The target is the LexA repressor from Maledivibacter halophilus, represented by a sequence that may be just one of its domains. The site takes in the N-terminal residues, neighbouring helical surfaces and the C-terminal end, mixing lysines with tyrosines and leucines.

Target sequence: MKLNDCHVNLYKAIKEYHTDNGYSPTVRELKDMCNYKSTSTVHGHLKVLEKAGYIEIGKRKSRSIKLL

The starting antibody Fv: VH: QVQLQQSAAELARPGASVKMSCKASGYDIEDYAMHWIKQRPGQGLEWIGYIDLTINDIEYNQKFRDKTTLTADKSSSTAYMQLSSLTSEDSAVYYCARYDNILGVHVYWGQGTLVTVSA VL: QAVVTQESALTTSPGETVTLTCRSSTGAITEDDHPNWVQEKPDHLFTGLIGGTSKRVPGVPARFSGSLIGDKAALTITGAQTEDEAIYFCALVQRMRSVFGGGTKLTVL

Predicted complex (target, then binder):
Amino acid sequence: MKLNDCHVNLYKAIKEYHTDNGYSPTVRELKDMCNYKSTSTVHGHLKVLEKAGYIEIGKRKSRSIKLL
Amino acid sequence: QVQLQQSAAELARPGASVKMSCKASGYDIEDYAMHWIKQRPGQGLEWIGYIDLTINDIEYNQKFRDKTTLTADKSSSTAYMQLSSLTSEDSAVYYCARYDNILGVHVYWGQGTLVTVSA
Amino acid sequence: QAVVTQESALTTSPGETVTLTCRSSTGAITEDDHPNWVQEKPDHLFTGLIGGTSKRVPGVPARFSGSLIGDKAALTITGAQTEDEAIYFCALVQRMRSVFGGGTKLTVL
């Protein structure tokens, strides 16, 4: 499945955050890191990444993005 | 039908480099990660790394990071692995394998490239 | 730096049920380790069988199933057939890395 540059950039930010910190970023942190105006845009991109099999998003918890 | 065709066996001397290929057909190489796996005589398999053109990501097993370079050429649908500074420990069969993110397994494998390192 | 351990060899007979196991040196295997199974037949013919603990690859016979049993991942062949004689490798995905076991040689007599 092909992803666009926004999905790829978001994935790279998630991976870098895990590498630097040892735990998942929050959606709000990703919004700020990637300079989005809204967390709803980040949620949308996260769902595409999850459907493509690159991440798993935990229940209703912050810091619940797992790299697969 | 998916096929991964690997390049011919290599005979090399210690200290040399080899570059092997894995030509993919039956799918778009940009849609799946290509993994590389080493099998030495006996039974063991060692994961070397992957190149994933979908997300522009390359990852190496730490053991192989200073020895291995993974590349791909989209126009020829071919992935490559280069091994440098060869030693007798590098004598093995090397496989490319297509990984399926949804299933979580290497579904399709190439036939392997035998590398023999001999003084 | 996990070590994945499998039985080195198992023998079964046609029609019998056999279970191959996979253990991690770092602790109990969970769904988050993404245990998966590949088959090697002569000569160097590898195919994926089971991914994500229990997801059968399309085209793999229904007699192959994957599960977690206690601390281990398991591949069960219900009603083994002579063509199932092969080497079976377990692998885990840990921190975006694949780690393979040593493989189990299954003999079907």

Numbering runs sequentially along each chain rather than following an antibody scheme. All structures and binding outcomes here are computational predictions, not measurements. Each variant is made from, and compared with, the best design so far, called the working design.

## Variant 1: light-chain 95

Light-chain arginine 95, in CDR-L3, goes to glutamine. The arginine has no consistent contact with LexA. Predicted affinity is essentially unchanged, and the mutation is not kept. Glutamine makes no lasting contact either, so there is probably little to gain or lose.

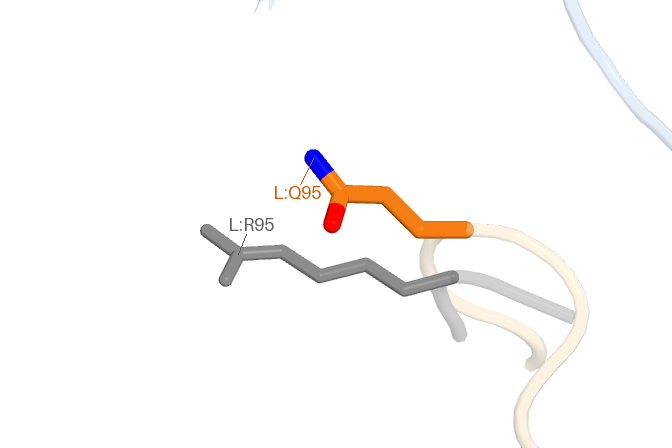
Light-chain arginine 95 to glutamine, with the old side chain gray and the new one orange; target residues, blue in these close-ups, are too distant to appear. Here and below, any dashes link polar atoms that lie close in one sampled model; the text follows the consensus of the predictions, so the two can differ.

## Variant 2: heavy-chain 28, 52 and 56

Heavy-chain aspartate 28 goes to tryptophan, aspartate 52 to valine and asparagine 56 to glutamate. Asp28 forms a salt bridge with target Lys2, Asp52 lies against and hydrogen-bonds to target Tyr54, and Asn56 makes a backbone hydrogen bond with target Lys12.

The combination is predicted to diminish binding and is dropped. The complex cannot be modelled reliably, so there are no new contacts to read. Valine cannot reproduce the hydrogen bond to Tyr54, but any of these mutations could be responsible.

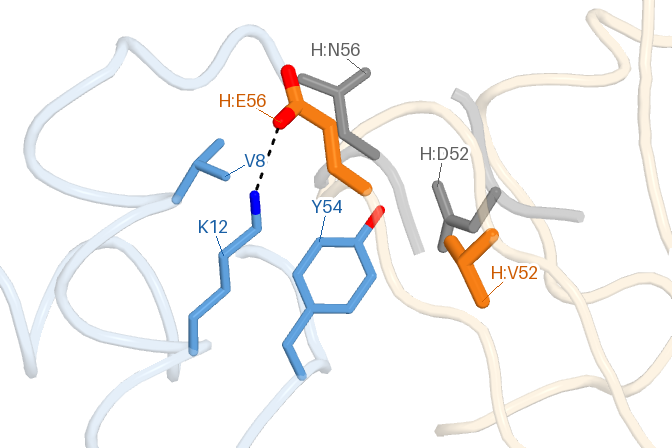
Heavy-chain asparagine 56 to glutamate and aspartate 52 to valine, with target Val8, Lys12 and Tyr54.

## Variant 3: heavy-chain 30

Heavy-chain glutamate 30, salt-bridged to target Lys2, goes to glutamine. Predicted affinity holds level, and the working design stays. Gln30 loses steady contact with the target, but heavy-chain Asp28 and Asp31 remain available to the lysine, which may make this bridge dispensable.

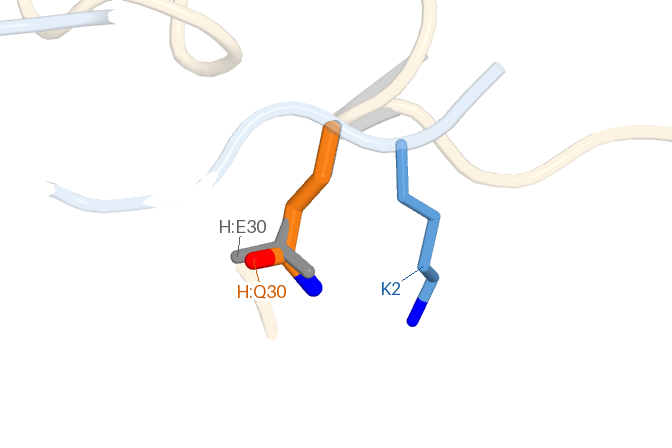
Heavy-chain glutamate 30 to glutamine, with target Lys2.

## Variant 4: heavy-chain 57

Heavy-chain aspartate 57 goes to lysine. The aspartate pairs with target Lys15, as does heavy-chain Glu59. Predicted affinity decreases, so Asp57 is retained. No trustworthy pose emerges, but the likely cause is that an attraction to Lys15 has become a repulsion.

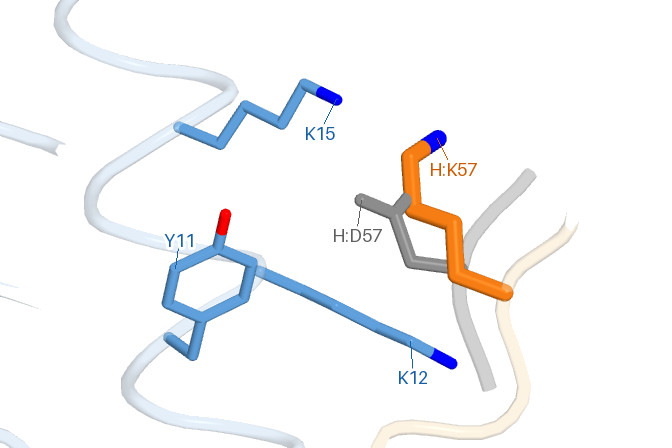
Heavy-chain aspartate 57 to lysine, with target Tyr11, Lys12 and Lys15.

## Variant 5: heavy-chain 30 and 52

Heavy-chain glutamate 30 goes to methionine and aspartate 52 to serine; the originals engage target Lys2 and Tyr54, respectively. This pair is predicted to diminish binding and is set aside, again without a dependable pose.

Since position 30 has already given up its charge harmlessly, suspicion falls on losing Asp52, a change shared with variant 2. Serine may be too short to hold Tyr54, though neither variant tests that position alone.

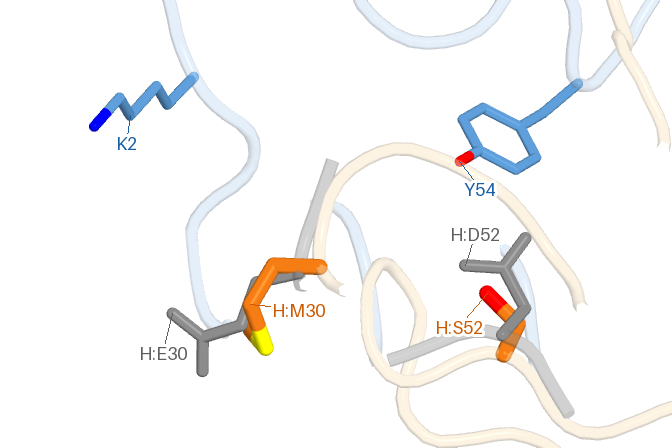
Heavy-chain aspartate 52 to serine and glutamate 30 to methionine, with target Lys2 and Tyr54.

## Variant 6: heavy-chain 30 and 31

Heavy-chain glutamate 30 goes to aspartate and aspartate 31 to glutamate. Both originals form salt bridges with target Lys2. There is no appreciable change in predicted affinity, and the swap is not adopted. Asp30 keeps its bridge, while Glu31 only grazes target Met1. The lysine seems indifferent to exactly how the surrounding acids are arranged.

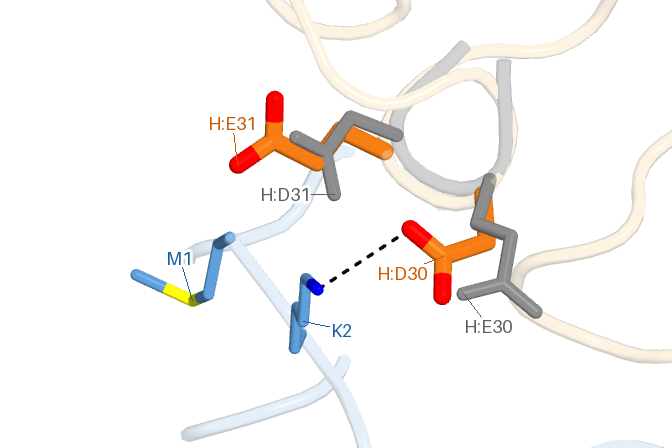
Heavy-chain aspartate 31 to glutamate and glutamate 30 to aspartate, with target Met1 and Lys2.

## Variant 7: heavy-chain 54 and 101, light-chain 96

Heavy-chain threonine 54 goes to serine, heavy-chain asparagine 101 to lysine and light-chain methionine 96 to phenylalanine. On the target, Thr54 rests against Leu3 and Tyr54, Asn101 against Gly53 and Tyr54, and Met96 brushes Tyr11 and Leu68.

Predicted affinity stays about the same, and none is kept. Ser54 makes only glancing contacts. Lys101 preserves the packing and hydrogen-bonds to target Tyr54, Phe96 meets target Lys15 and Leu67, and heavy-chain Ile55 reaches target Val8. These gains may offset the loss of the threonine's methyl group.

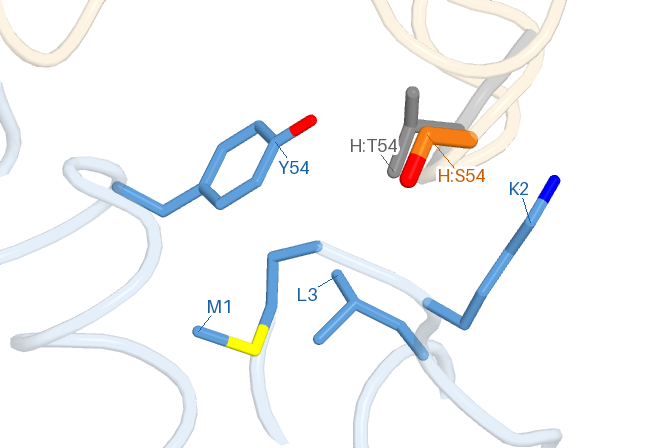
Heavy-chain threonine 54 to serine, with target Met1, Lys2, Leu3 and Tyr54.

## Variant 8: heavy-chain 102

Heavy-chain isoleucine 102, in CDR-H3, goes to leucine. The isoleucine skims target Lys51, Ala52 and Gly53. Binding is predicted to be much as before, so isoleucine stays. Leucine sits more snugly against Ala52 and Gly53, but such small residues probably offer little surface to bury.

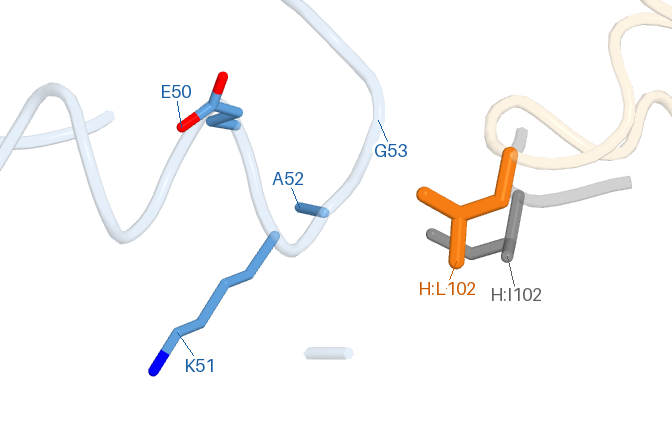
Heavy-chain isoleucine 102 to leucine, with target Glu50, Lys51, Ala52 and Gly53.

## Variant 9: heavy-chain 102 again

The same lightly engaged heavy-chain isoleucine 102 goes to histidine. Predicted affinity does not shift appreciably, and the working design stands. His102 contacts target Ala52 and hydrogen-bonds to the backbone of target Lys51. An exposed hydrogen bond may do little more than replace one to water.

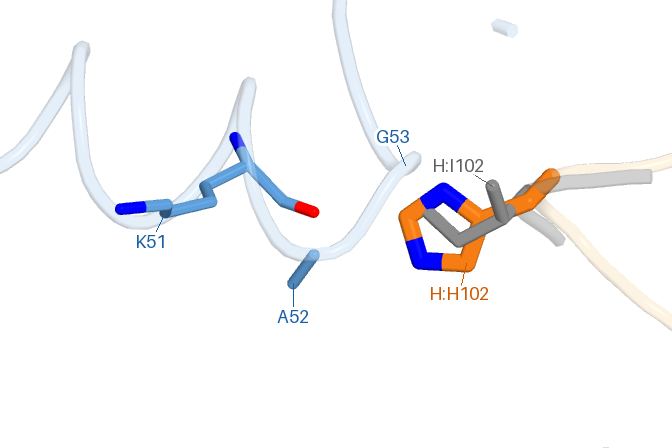
Heavy-chain isoleucine 102 to histidine, with target Lys51, Ala52 and Gly53.

## Variant 10: heavy-chain 31, light-chain 32

Heavy-chain aspartate 31 goes to isoleucine and light-chain aspartate 32 to glutamate. They form salt bridges with target Lys2 and Lys66, respectively. The pair leaves predicted affinity about level and is not carried forward. Ile31 leans on target Met1 instead, and Glu32 preserves the Lys66 bridge. Again, one acid near Lys2 appears expendable.

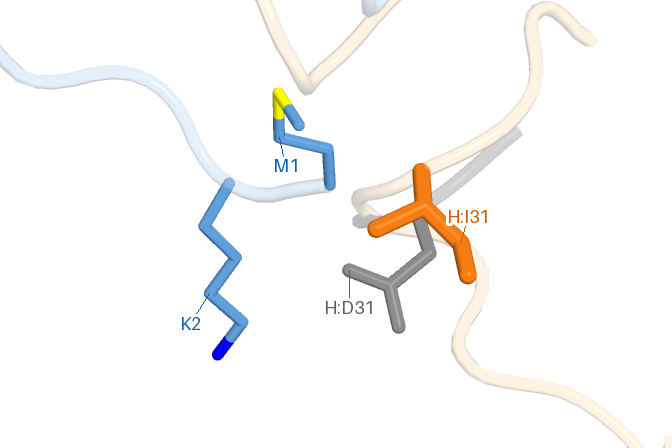
Heavy-chain aspartate 31 to isoleucine, with target Met1 and Lys2.

## Variant 11: heavy-chain 104

Heavy-chain glycine 104, in CDR-H3 and without a stable target contact, goes to arginine. Predicted affinity increases sharply, and this becomes the working design.

Arg104 hydrogen-bonds to the backbone of target Gly53 and lies against target Leu68, while heavy-chain Asn101 gains a hydrogen bond to the backbone of target Ala52. The long side chain probably fills unused space, supplying both nonpolar surface and a donor for a backbone carbonyl.

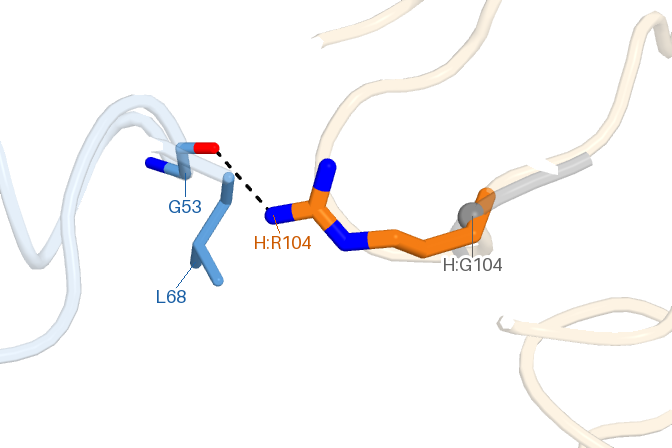
Heavy-chain glycine 104 to arginine, with target Gly53 and Leu68.

## Variant 12: light-chain 95 revisited

Light-chain arginine 95 goes to glutamine, this time in a design where the arginine touches target Leu67. The predicted effect on binding is negligible, and the mutation is not adopted here. Glutamine keeps the same contact, which suggests that it needs no positive charge.

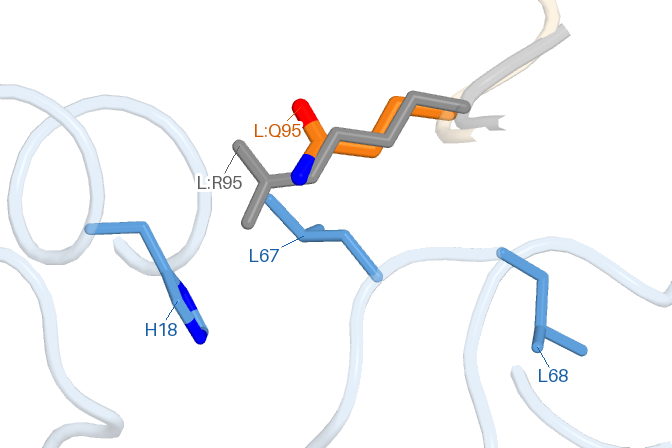
Light-chain arginine 95 to glutamine, with target His18, Leu67 and Leu68.

## Variant 13: heavy-chain 54 and 55, light-chain 95

Heavy-chain threonine 54 goes to asparagine, heavy-chain isoleucine 55 to valine and light-chain arginine 95 to glutamine. On the target, Thr54 contacts Leu3 and Tyr54; Ile55 covers Val8, Tyr11 and Tyr54; and Arg95 touches Leu67.

Together they are predicted to boost binding, and all enter the working design. Asn54 stays against target Leu3 and hydrogen-bonds to Tyr54 and the backbone of Met1 and Leu3. Val55 gives up Val8 but keeps both tyrosines. Light-chain Gln95 retains Leu67, and both it and Met96 make main-chain hydrogen bonds with the backbone of target Leu68. Heavy-chain Asp57 closes on target Lys15, while heavy-chain Asn101 loses a hydrogen bond to target Tyr54 and Met96 loses its packing there.

Securing both ends of the target through its backbone is a plausible explanation. Gln95 alone made no difference, but the individual contributions in this combination cannot be separated.

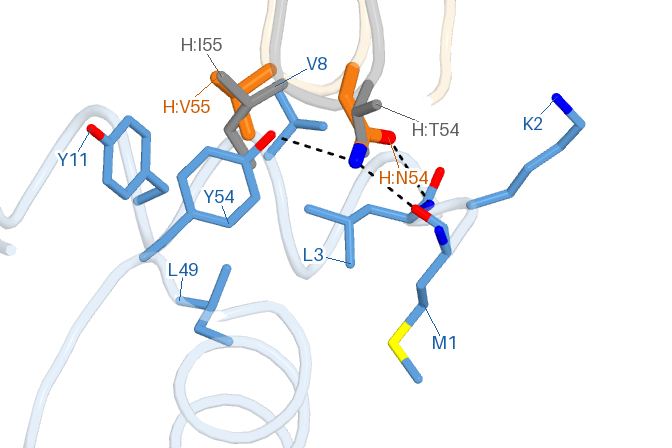
Heavy-chain isoleucine 55 to valine and threonine 54 to asparagine, with target Met1, Lys2, Leu3, Val8, Tyr11, Leu49 and Tyr54.

## Variant 14: heavy-chain 31 and 50

Heavy-chain aspartate 31, salt-bridged to target Lys2, goes to serine, and heavy-chain tyrosine 50, just brushing target Lys15, goes to threonine. Predicted affinity increases, and both mutations are carried forward.

Ser31 merely grazes Lys2, and Thr50 has no regular target contact. Elsewhere, heavy-chain Glu30 settles against target Lys2, light-chain His34 against Leu68 and light-chain Met96 against Tyr11. Heavy-chain Asn54 loses its hydrogen bond to target Tyr54, Asn101 its packing there, and Asp57 its packing against Lys15. The smaller side chains may let the target reseat, though their own contacts do not explain the gain.

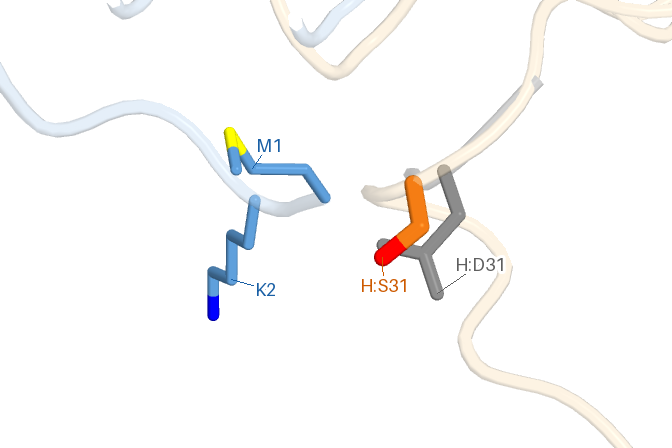
Heavy-chain aspartate 31 to serine, with target Met1 and Lys2.

## Variant 15: heavy-chain 28 and 55, light-chain 32

Heavy-chain aspartate 28 goes to histidine, heavy-chain valine 55 to methionine and light-chain aspartate 32 to asparagine. Asp28 now only skims target Lys2, Val55 sits on target Tyr11 and Tyr54, and Asp32 bridges to target Lys66 while lying near the like-charged Glu56.

Predicted affinity decreases steeply, and the variant is discarded. His28 has no steady contact, and Asn32 loses the salt bridge, only brushing Lys66. Met55 extends to target Leu3 and Val8 as well as the tyrosines, while light-chain Met96 loses target Tyr11. The missing bridge, crowding by methionine or further loss of acid near Lys2 could each contribute.

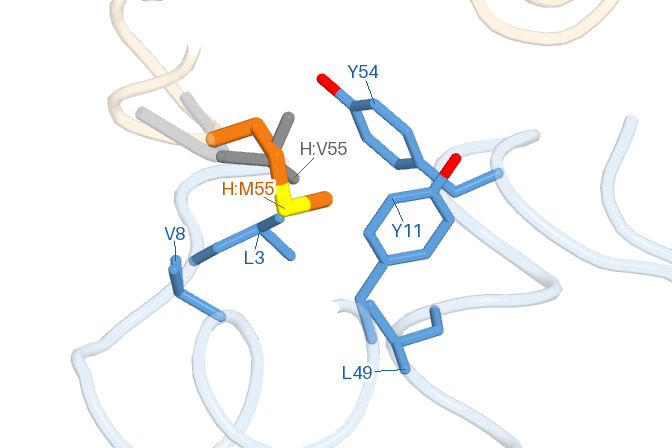
Heavy-chain valine 55 to methionine, with target Leu3, Val8, Tyr11, Leu49 and Tyr54.

## The final design

Variant 14 is the best overall, with a confidently modelled interface and predicted affinity far above the start. It carries heavy-chain Ser31, Thr50, Asn54, Val55 and Arg104, and light-chain Gln95.

Final sequence: VH: QVQLQQSAAELARPGASVKMSCKASGYDIESYAMHWIKQRPGQGLEWIGTIDLNVNDIEYNQKFRDKTTLTADKSSSTAYMQLSSLTSEDSAVYYCARYDNILRVHVYWGQGTLVTVSA VL: QAVVTQESALTTSPGETVTLTCRSSTGAITEDDHPNWVQEKPDHLFTGLIGGTSKRVPGVPARFSGSLIGDKAALTITGAQTEDEAIYFCALVQQMRSVFGGGTKLTVL

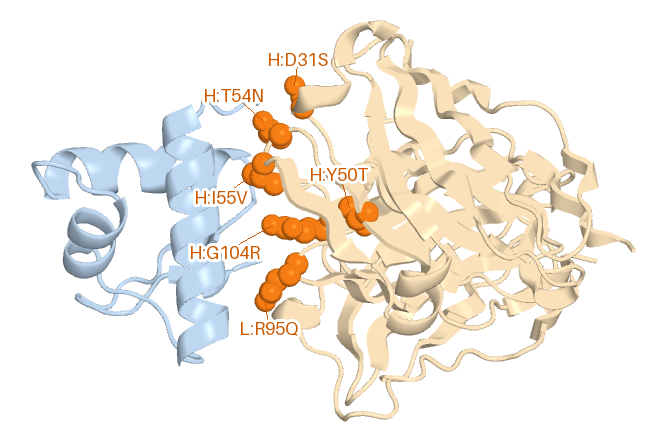
The whole final complex, with the target pale blue, the binder pale orange and side chains that differ from the start as orange spheres.

## What this target wants

The predictions favor polar groups that reach the target's backbone, supported by compact packing. The clearest case is heavy-chain Arg104, spanning target Gly53 and Leu68, with Asn101 bonding to Ala52. Heavy-chain Asn54 at the target's N-terminus and light-chain Gln95 at its C-terminus fit the same pattern, although they arrive in a combination. Target Tyr11 and Tyr54 suit a modest hydrophobic residue at heavy-chain 55, with heavy-chain Asp52 bonding to Tyr54 and light-chain Met96 covering Tyr11.

The predictions also favor acids facing the lysines: heavy-chain Asp57 and Glu59 at target Lys15, light-chain Asp32 at Lys66, and some acidic presence at Lys2, where individual bridges appear expendable. They argue against a positive charge at heavy-chain 57 and, less certainly, against replacing heavy-chain Asp52 or combining a longer residue at heavy-chain 55 with the loss of acids at heavy-chain 28 and light-chain 32. Extra contact alone, as at heavy-chain 102, need not improve predicted binding.